Substitutions in a minibinder against TsaE

A tryptophan on a β-strand near the N terminus is the most distinctive residue of the site studied here, which also takes in part of a helix. The target was TsaE, a tRNA threonylcarbamoyladenosine biosynthesis protein from Bacillaceae, and the binder had 69 residues. All structures and binding effects were computed, and however reasonable they look, none was measured.

Target sequence: MVAWKLIVETSDEMKRLARCLGEVLKAGDCVALYGGLGIGKTTFTQGLAQGLGIAKPVNSPTFTLVKEYQGRLPLYHMDLYRLEDPTEELGLEEYWDGDGVVVIEWPEIIRQWLPEDRLDVSMARAQGERRVVSIEATGPRSRRRVSDWMAALGRRDTGSEES

Starting binder: HLSPEETRRMLRSPARQSIEAEKAEIIVHRGRAHIRIEVPGQPPVPFTINLEQFAEFLDFAEEYREELQ

This is the structural model for those sequences.
């Protein structure tokens, strides 16, 4: 068994981490975000959206379950915090069969209906302002994406840009 | 810190890797992957690689998984 954790010191680092993921995501990819209220799921989604080239602010849906944005791929941002009956939302599967990327906050209530091949990202507090970001890739598509993600992150960290 | 050749040798031992590494713990912090592998009957071996080497590690592990199928 392989346990994957990233230590993130600041919200800016969280956005940069997520931006690198957004730069490598492909149509059909699904990212499920776990963690308590205020832990950084929306910050991660904002960074991911930046990596897709979405310039407008990305905020959690309040009156619908899904918001749609357009970058280099469509982004379907779902927030299931207020969902009470998961059987009423069976049509959500159409989104991860489509041509875009799905990001799901609070996925627990529909966990058994999530795509089998997905990226699970869990966030928890650590000492001080740190976050521990735990990564689980559940299939071959998501495992390839994690490799792409770490390569992209490594290129940014090892490149001396200017200065 | 492992050299690129040491990393490739570790990744290119699929028969040994299928034998029962029970746990691998990976912590990514400040652009490095800190890896600790536990194999029954042997002391744990901690090592650290950069993220590009880590991506290569993941790619080799996926190739190994595909060969077994």
């Amino acid at each position: 068994m392989v346990a994957w954790k990233l230590i993130v010191e600041t919200s800016d680092e969280m956005k940069r981490l997520a931006r690198c993921l957004g730069e490598v995501l492909k149509a059909g990819d699904c990212v499920a975000l776990y963690g308590g209220l205020g832990i950084g799921k929306t910050t991660f989604t904002q960074g991911l959206a930046q990596g897709l080239g979405i310039a407008k602010p990305v905020n959690s849906p309040t009156f619908t379950l899904v918001k749609e944005y357009q970058g280099r791929l469509p982004l379907y941002h779902m927030d299931l915090y207020r969902l009470e009956d998961p059987t009423e939302e069976l049509g959500l599967e159409e989104y991860w069969d489509g041509d875009g990327v799905v990001v799901i906050e609070w996925p627990e209530i529909i966990r058994q209906w999530l795509p089998e091949d997905r990226l699970d990202v869990s966030m928890a507090r650590a000492q001080g302002e740190r976050r521990v970001v735990s990564i689980e890739a559940t299939g071959p598509r998501s495992r390839r994406r994690v490799s792409d993600w770490m390569a992209a992150l490594g290129r940014r960290d090892t490149g001396s840009e200017e200065s | 810190h492992l050299s690129p050749e040491e990393t490739r040798r570790m990744l290119r031992s699929p028969a040994r890797q299928s034998i029962e590494a029970e746990k691998a713990e990976i912590i990514v912090h400040r652009g490095r992957a800190h890896i600790r592998i536990e194999v029954p009957g042997q002391p744990p071996v901690p090592f650290t690689i950069n993220l590009e080497q880590f991506a290569e590690f993941l790619d080799f592990a996926e190739e190994y998984r595909e060969e077994l199928q």

The starting binder had no reliably modelled position on the target. Every substitution below was made in the binder.

Trial 1. R36Y/E52L raised predicted affinity, and this became the best design so far. The binder now adopted a defined pose, with L52 of its second helix against target A151 and G154. Such small residues leave a shallow nonpolar patch that plausibly suits leucine better than charged glutamate. Y36, on the second strand, made no lasting target contact, though an indirect contribution could not be excluded.

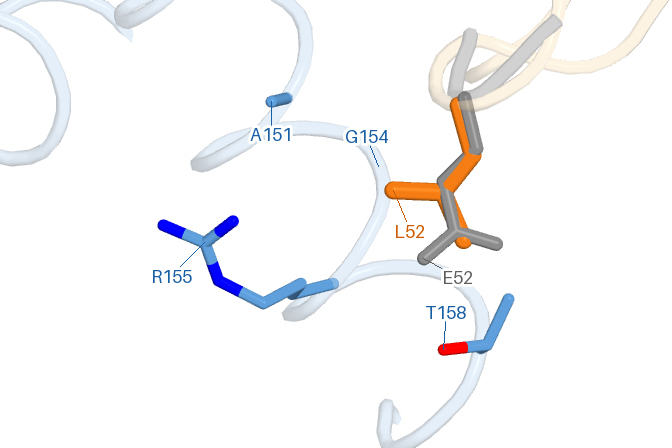
E52L near target A151, G154 and R155, with the old side chain gray, the new one orange and target residues blue, as in all close-ups. The close-ups each come from a single predicted structure, whose polar contacts are dashed; some don't hold up in repeat predictions, and the text doesn't count them.

Trial 2. With E22A/I27L/F54M, predicted affinity fell sharply and the pose became uncertain. E22 had made no persistent contact, but I27 on the first strand had rested against target I7, and F54 on the second helix against target W4 and M150. Leucine favors strands less than isoleucine does, and methionine lacks a rigid aromatic face, so either could have loosened the fit.

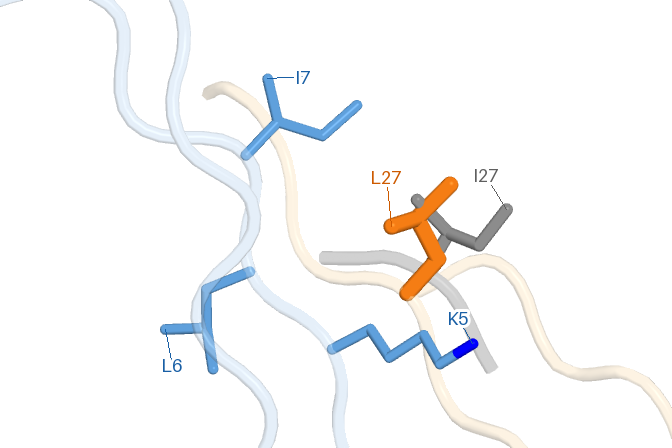
I27L beside target K5, L6 and I7.

Trial 3. L51F/L58W was computed to be unfavorable and left no dependable pose. Both leucines had faced the target helix, L51 meeting its M150, L153 and G154, and L58 its V146 and S147. Larger rings may have been hard to accommodate between the closely set helices.

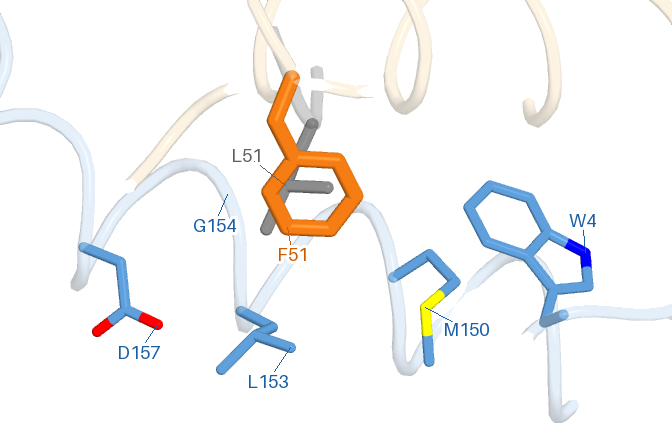
L51F near target M150, L153 and G154.

Trial 4. V28W/L58I was predicted to destabilize the complex severely, and the binder could not be placed reliably. V28 had touched target W4 and L6 while its backbone hydrogen-bonded to target K5 and I7, pairing the two proteins strand to strand. Tryptophan might have pushed those backbones apart. Isoleucine at 58, branched close to the backbone, could also have fitted poorly against target V146.

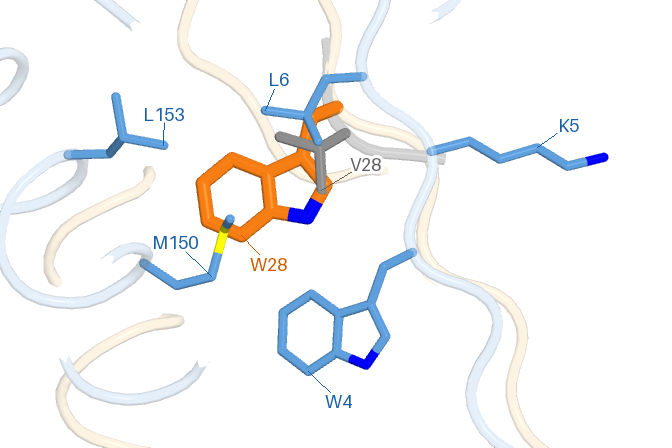
V28W among target W4, K5, L6 and M150.

Trial 5. Predicted affinity fell steeply for I26K/E66K, which had no well-defined pose. I26 had contacted target V2 and W4 and formed backbone hydrogen bonds with target A3 and K5, while E66 on the second helix had made a salt bridge with target R144. The lysines would put charge on a nonpolar surface and replace an attraction with a repulsion, both plausible costs.

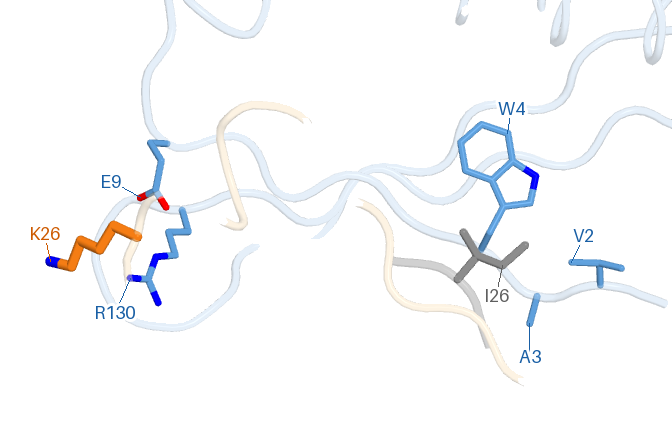
I26K, overlaid on the earlier pose, near target V2, A3 and W4.

Trial 6. I27Q/V28P/E62Q was computed to be strongly unfavorable, with the docking left unresolved. Proline has no amide hydrogen, so at 28 it would be expected to interrupt the strand pairing. The glutamines would also make the contact with target I7 more polar and remove the salt bridge from E62, on the second helix, to target R143. Their shares in the loss could not be separated.

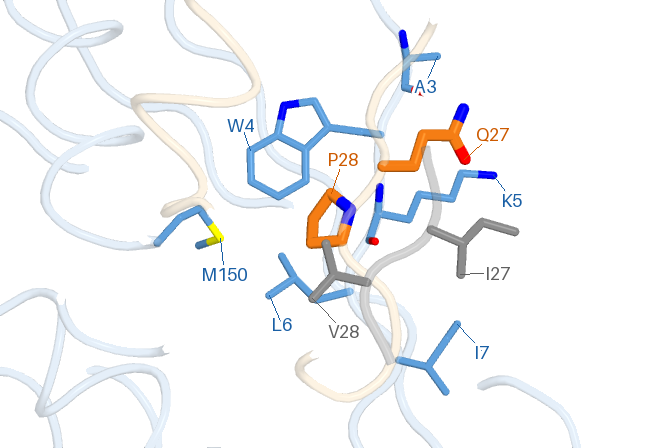
V28P and I27Q, overlaid on the earlier pose, along target W4, K5, L6 and I7.

Trial 7. E25L/I26D brought a large fall in predicted affinity, and the pose was lost. E25 had only grazed target A3, making I26 the likelier source. Aspartate is a poor strand former and would bring a charge against target V2 and W4. Both this and the earlier lysine variant were consistent with a need for a hydrophobic residue at 26.

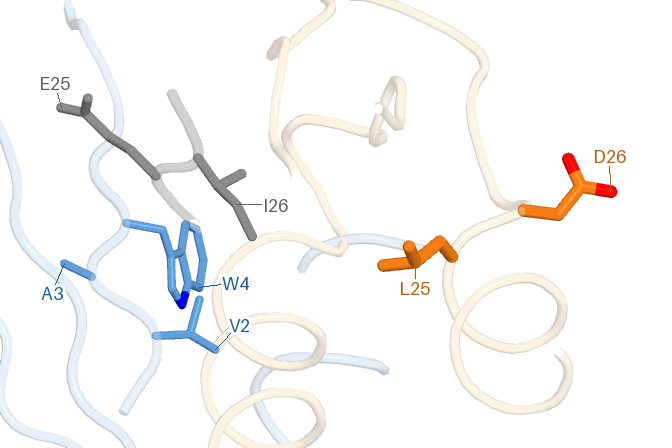
I26D and E25L, overlaid on the earlier pose, beside target V2, A3 and W4.

Trial 8. A24G/E25I/D59E was predicted to destabilize the complex and yielded no trustworthy placement. A24 and E25 had brushed target A3, and D59 on the second helix had hydrogen-bonded to target S147. Glycine may have made the strand too flexible, or the longer glutamate may have sat less well beside the serine.

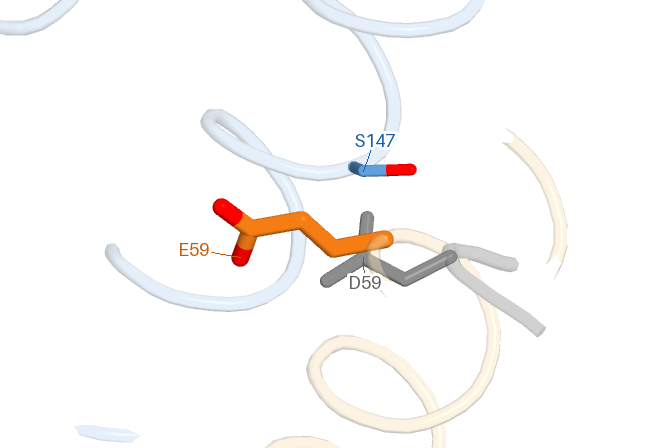
D59E next to target S147.

Trial 9. Predicted affinity fell with E22P/E62L, and the binding arrangement became unclear. E62 had both lain along target R143 and paired with its charge. Leucine could supply the nonpolar contact but not the salt bridge. Proline at 22, although at a position without steady contact, might have distorted the first strand.

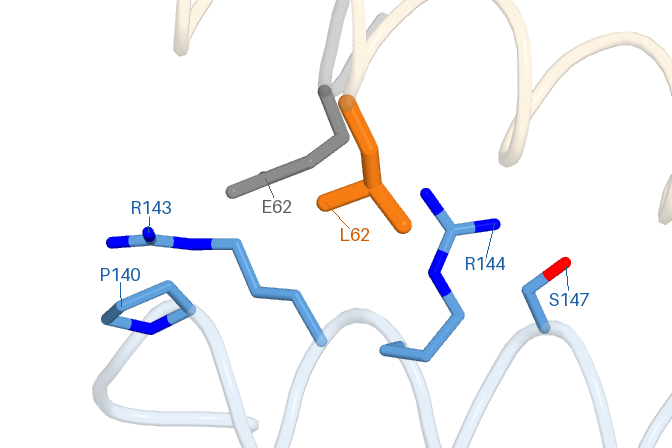
E62L near target P140, R143 and R144.

Trial 10. A55M/D59Y left predicted affinity essentially unchanged and was not carried forward. A55, on the second helix, had nestled against target M150 and A151, with a backbone hydrogen bond to target S147. M55 touched all of these and reached target W4, whereas Y59 gave up the aspartate's hydrogen bond to S147.

Elsewhere, binder A24 gained backbone hydrogen bonds to target M1 and A3, and binder E25 met target K5. Binder L52, F54 and L58 lost contact with target A151, M150 and S147, respectively. Gains along the strand may have offset a looser helix.

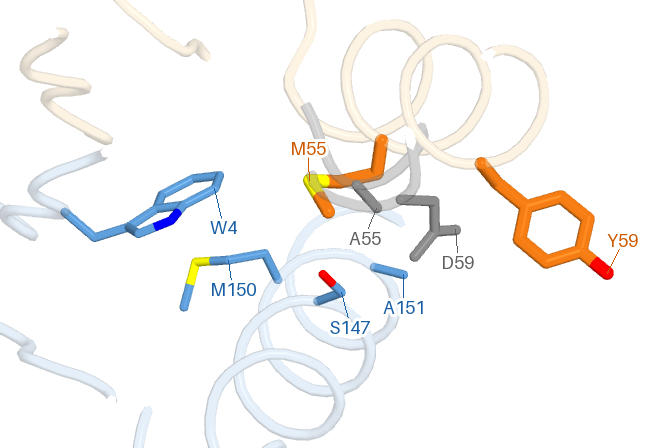
A55M and D59Y with target W4, S147, M150 and A151.

Trial 11. E22D/E25S/L52W was computed to be highly unfavorable, and no clear pose remained. The glutamates had contributed little direct contact, whereas L52 had covered target A151 and G154. Tryptophan may have been too bulky there, although aspartate and serine could also have weakened the binder's strand.

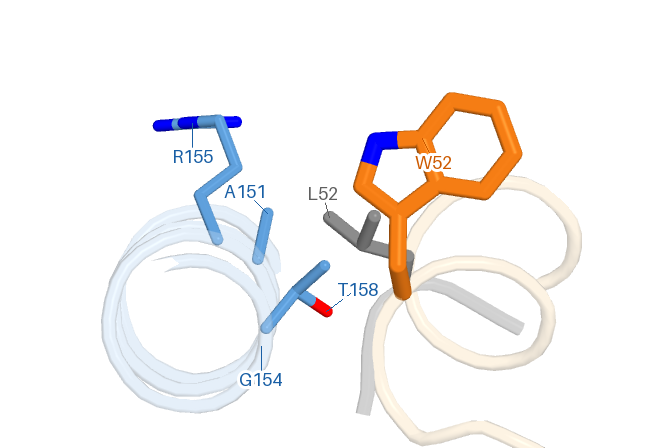
L52W near target A151, G154 and R155.

Trial 12. For A55H/D59L, predicted affinity dropped greatly and the model gave no settled complex. Histidine would put a rigid, polar ring where alanine had met target M150 and A151. Leucine could not hydrogen-bond to target S147, but that bond had disappeared in trial 10 without a net cost, which cast more suspicion on the histidine.

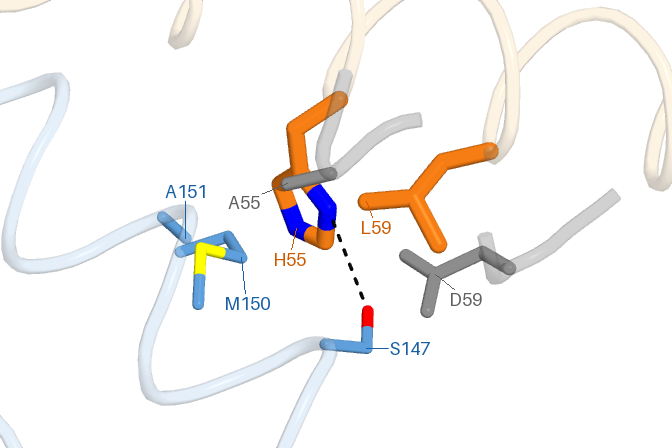
A55H and D59L facing target S147, M150 and A151.

Trial 13. A major destabilization of the complex was predicted for E22Q/E25M/F54Y, whose pose was ambiguous. Of the replaced residues, only F54 had made substantial contact, with target W4 and M150. Tyrosine keeps the ring but adds a hydroxyl, which may be costly in these nonpolar surroundings. The strand substitutions prevented a firm attribution.

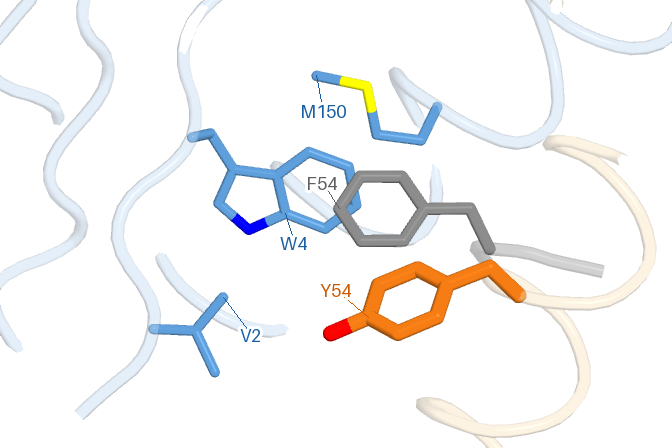
F54Y beside target V2, W4 and M150.

Trial 14. L52F/E62R lowered predicted affinity and left the binder's position in doubt. Arginine at 62 would face target R143 with like charge in place of a salt bridge. Phenylalanine, like tryptophan before it, may have fitted target A151 and G154 less well than leucine did.

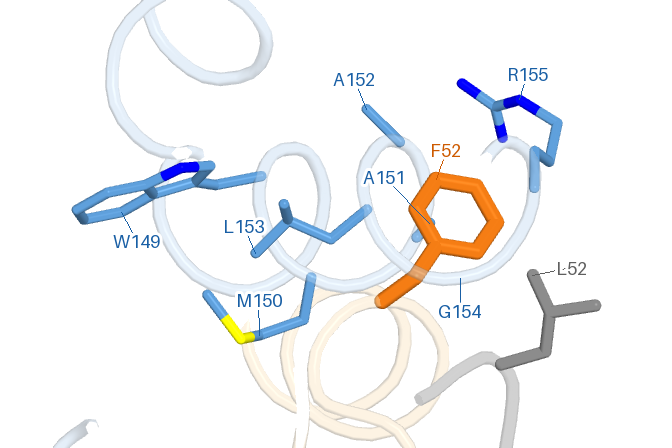
L52F, overlaid on the earlier pose, near target M150, A151, G154 and R155.

Trial 15. E25S/A55Q was computed to be very unfavorable, without a convincing pose. E25 had been marginal to the interface, while A55 had sat against target M150 and A151. Because the similarly sized methionine had been accommodated at 55, glutamine's polarity seemed a better explanation than its length, though serine at 25 could have contributed.

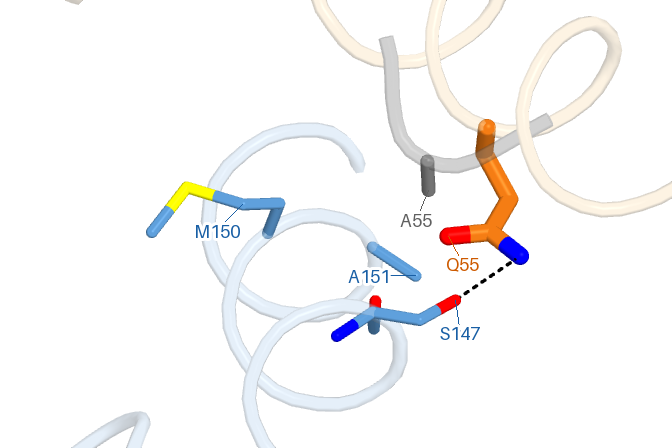
A55Q facing target S147, M150 and A151.

Trial 16. With R30E/D59E, predicted affinity fell and the pose was no longer secure. R30, in the loop after the first strand, had formed a salt bridge with target E9, which a glutamate would be expected to repel. D59E may again have altered the approach to target S147, but it was never tested alone.

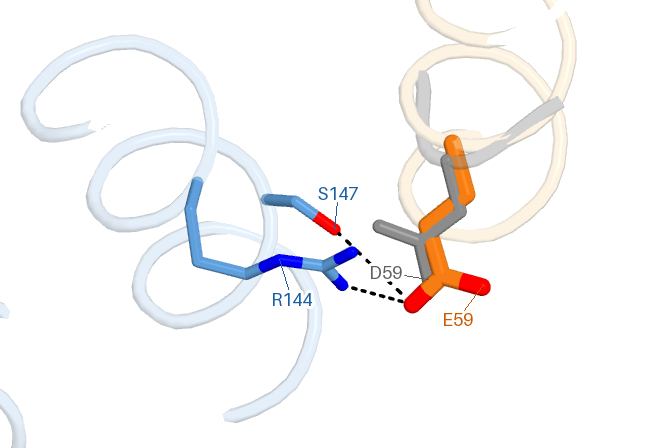
D59E near target R144 and S147.

Trial 17. S18L/E20M raised predicted affinity greatly and became the best design so far. Neither original residue, both in the first helix, had made sustained target contact. L18 now lightly touched target V2, and M20 still had no steady partner. Meanwhile binder L51 lost contact with target M150, and binder R30 came near the like-charged target R130. These contacts did not explain so large a gain. A better-organized first helix was one possibility, since leucine and methionine both favor helices.

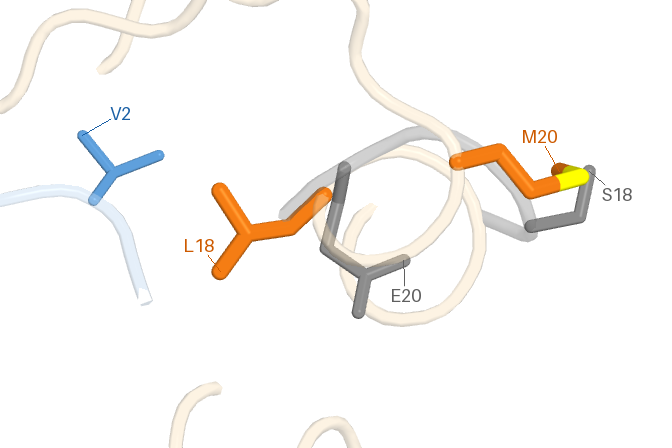
S18L and E20M with target V2, the old binder overlaid on the new pose.

Trial 18. V28S/A55Y/R65F was predicted to destabilize the complex substantially, leaving no credible pose. Serine would withdraw valine's hydrophobic contact with target W4 and L6, and tyrosine could crowd target M150 and A151. R65, on the second helix, had lain against target R143 despite their like charges. Any benefit from relieving that repulsion was hidden in the overall loss.

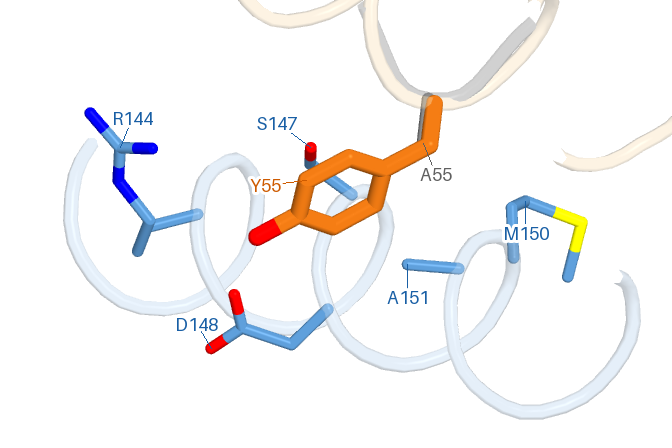
A55Y, overlaid on the earlier pose, near target S147, M150 and A151.

Trial 19. P14R/F47L/Q53E was computed to be favorable and was kept. The positions lay in the first helix, third strand and second helix, and none made steady target contact before or after. The contacts therefore offered no explanation, and the effect may have come through the binder's own fold.

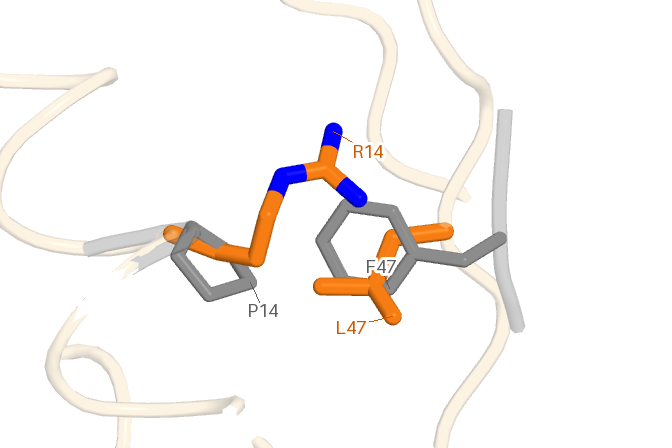
P14R and F47L, with no target residue close enough to be drawn.

The best design overall came from trial 19 and carried P14R/S18L/E20M/R36Y/F47L/E52L/Q53E. Its predicted affinity was far above that of the start, and its interface was modelled with confidence.

Final binder: HLSPEETRRMLRSRARQLIMAEKAEIIVHRGRAHIYIEVPGQPPVPLTINLLEFAEFLDFAEEYREELQ

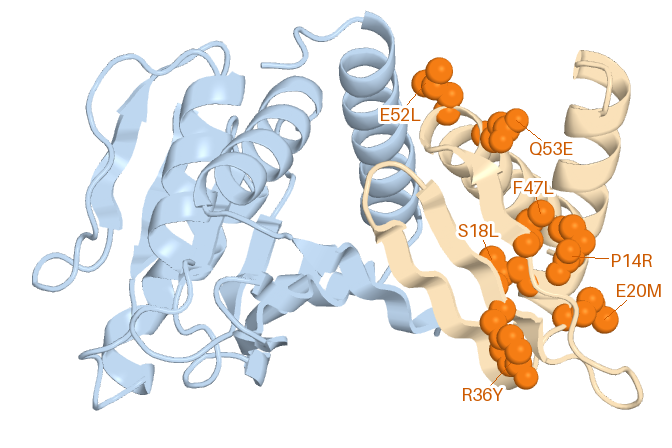
The final complex, with the target pale blue, the binder pale orange and side chains that differ from the start as orange spheres.

The predictions favored a binder that paired a strand with the target's N-terminal strand and laid a helix along the target helix. Binder I26 and V28 supplied backbone hydrogen bonds and, with I27, β-branched hydrophobic side chains for target W4, L6 and I7. At the margins, binder L18 covered target V2 and binder H29 hydrogen-bonded to target E9.

On the binder helix, the predictions favored phenylalanine at 54 against target W4 and M150, leucines at 51, 52 and 58 along the target surface from V146 to R155, and a nonpolar alanine at 55, where methionine was also tolerated. Acidic D59 and E62 formed salt bridges with target R144 and R143 in the final model.

The predictions disfavored charge, proline or a bulky ring at binder positions 26 to 28, aromatic replacements for the interface leucines, polar groups at 54 or 55, and positive charge at 62 or 66. Since every trial combined substitutions, these preferences remained inferences about individual positions.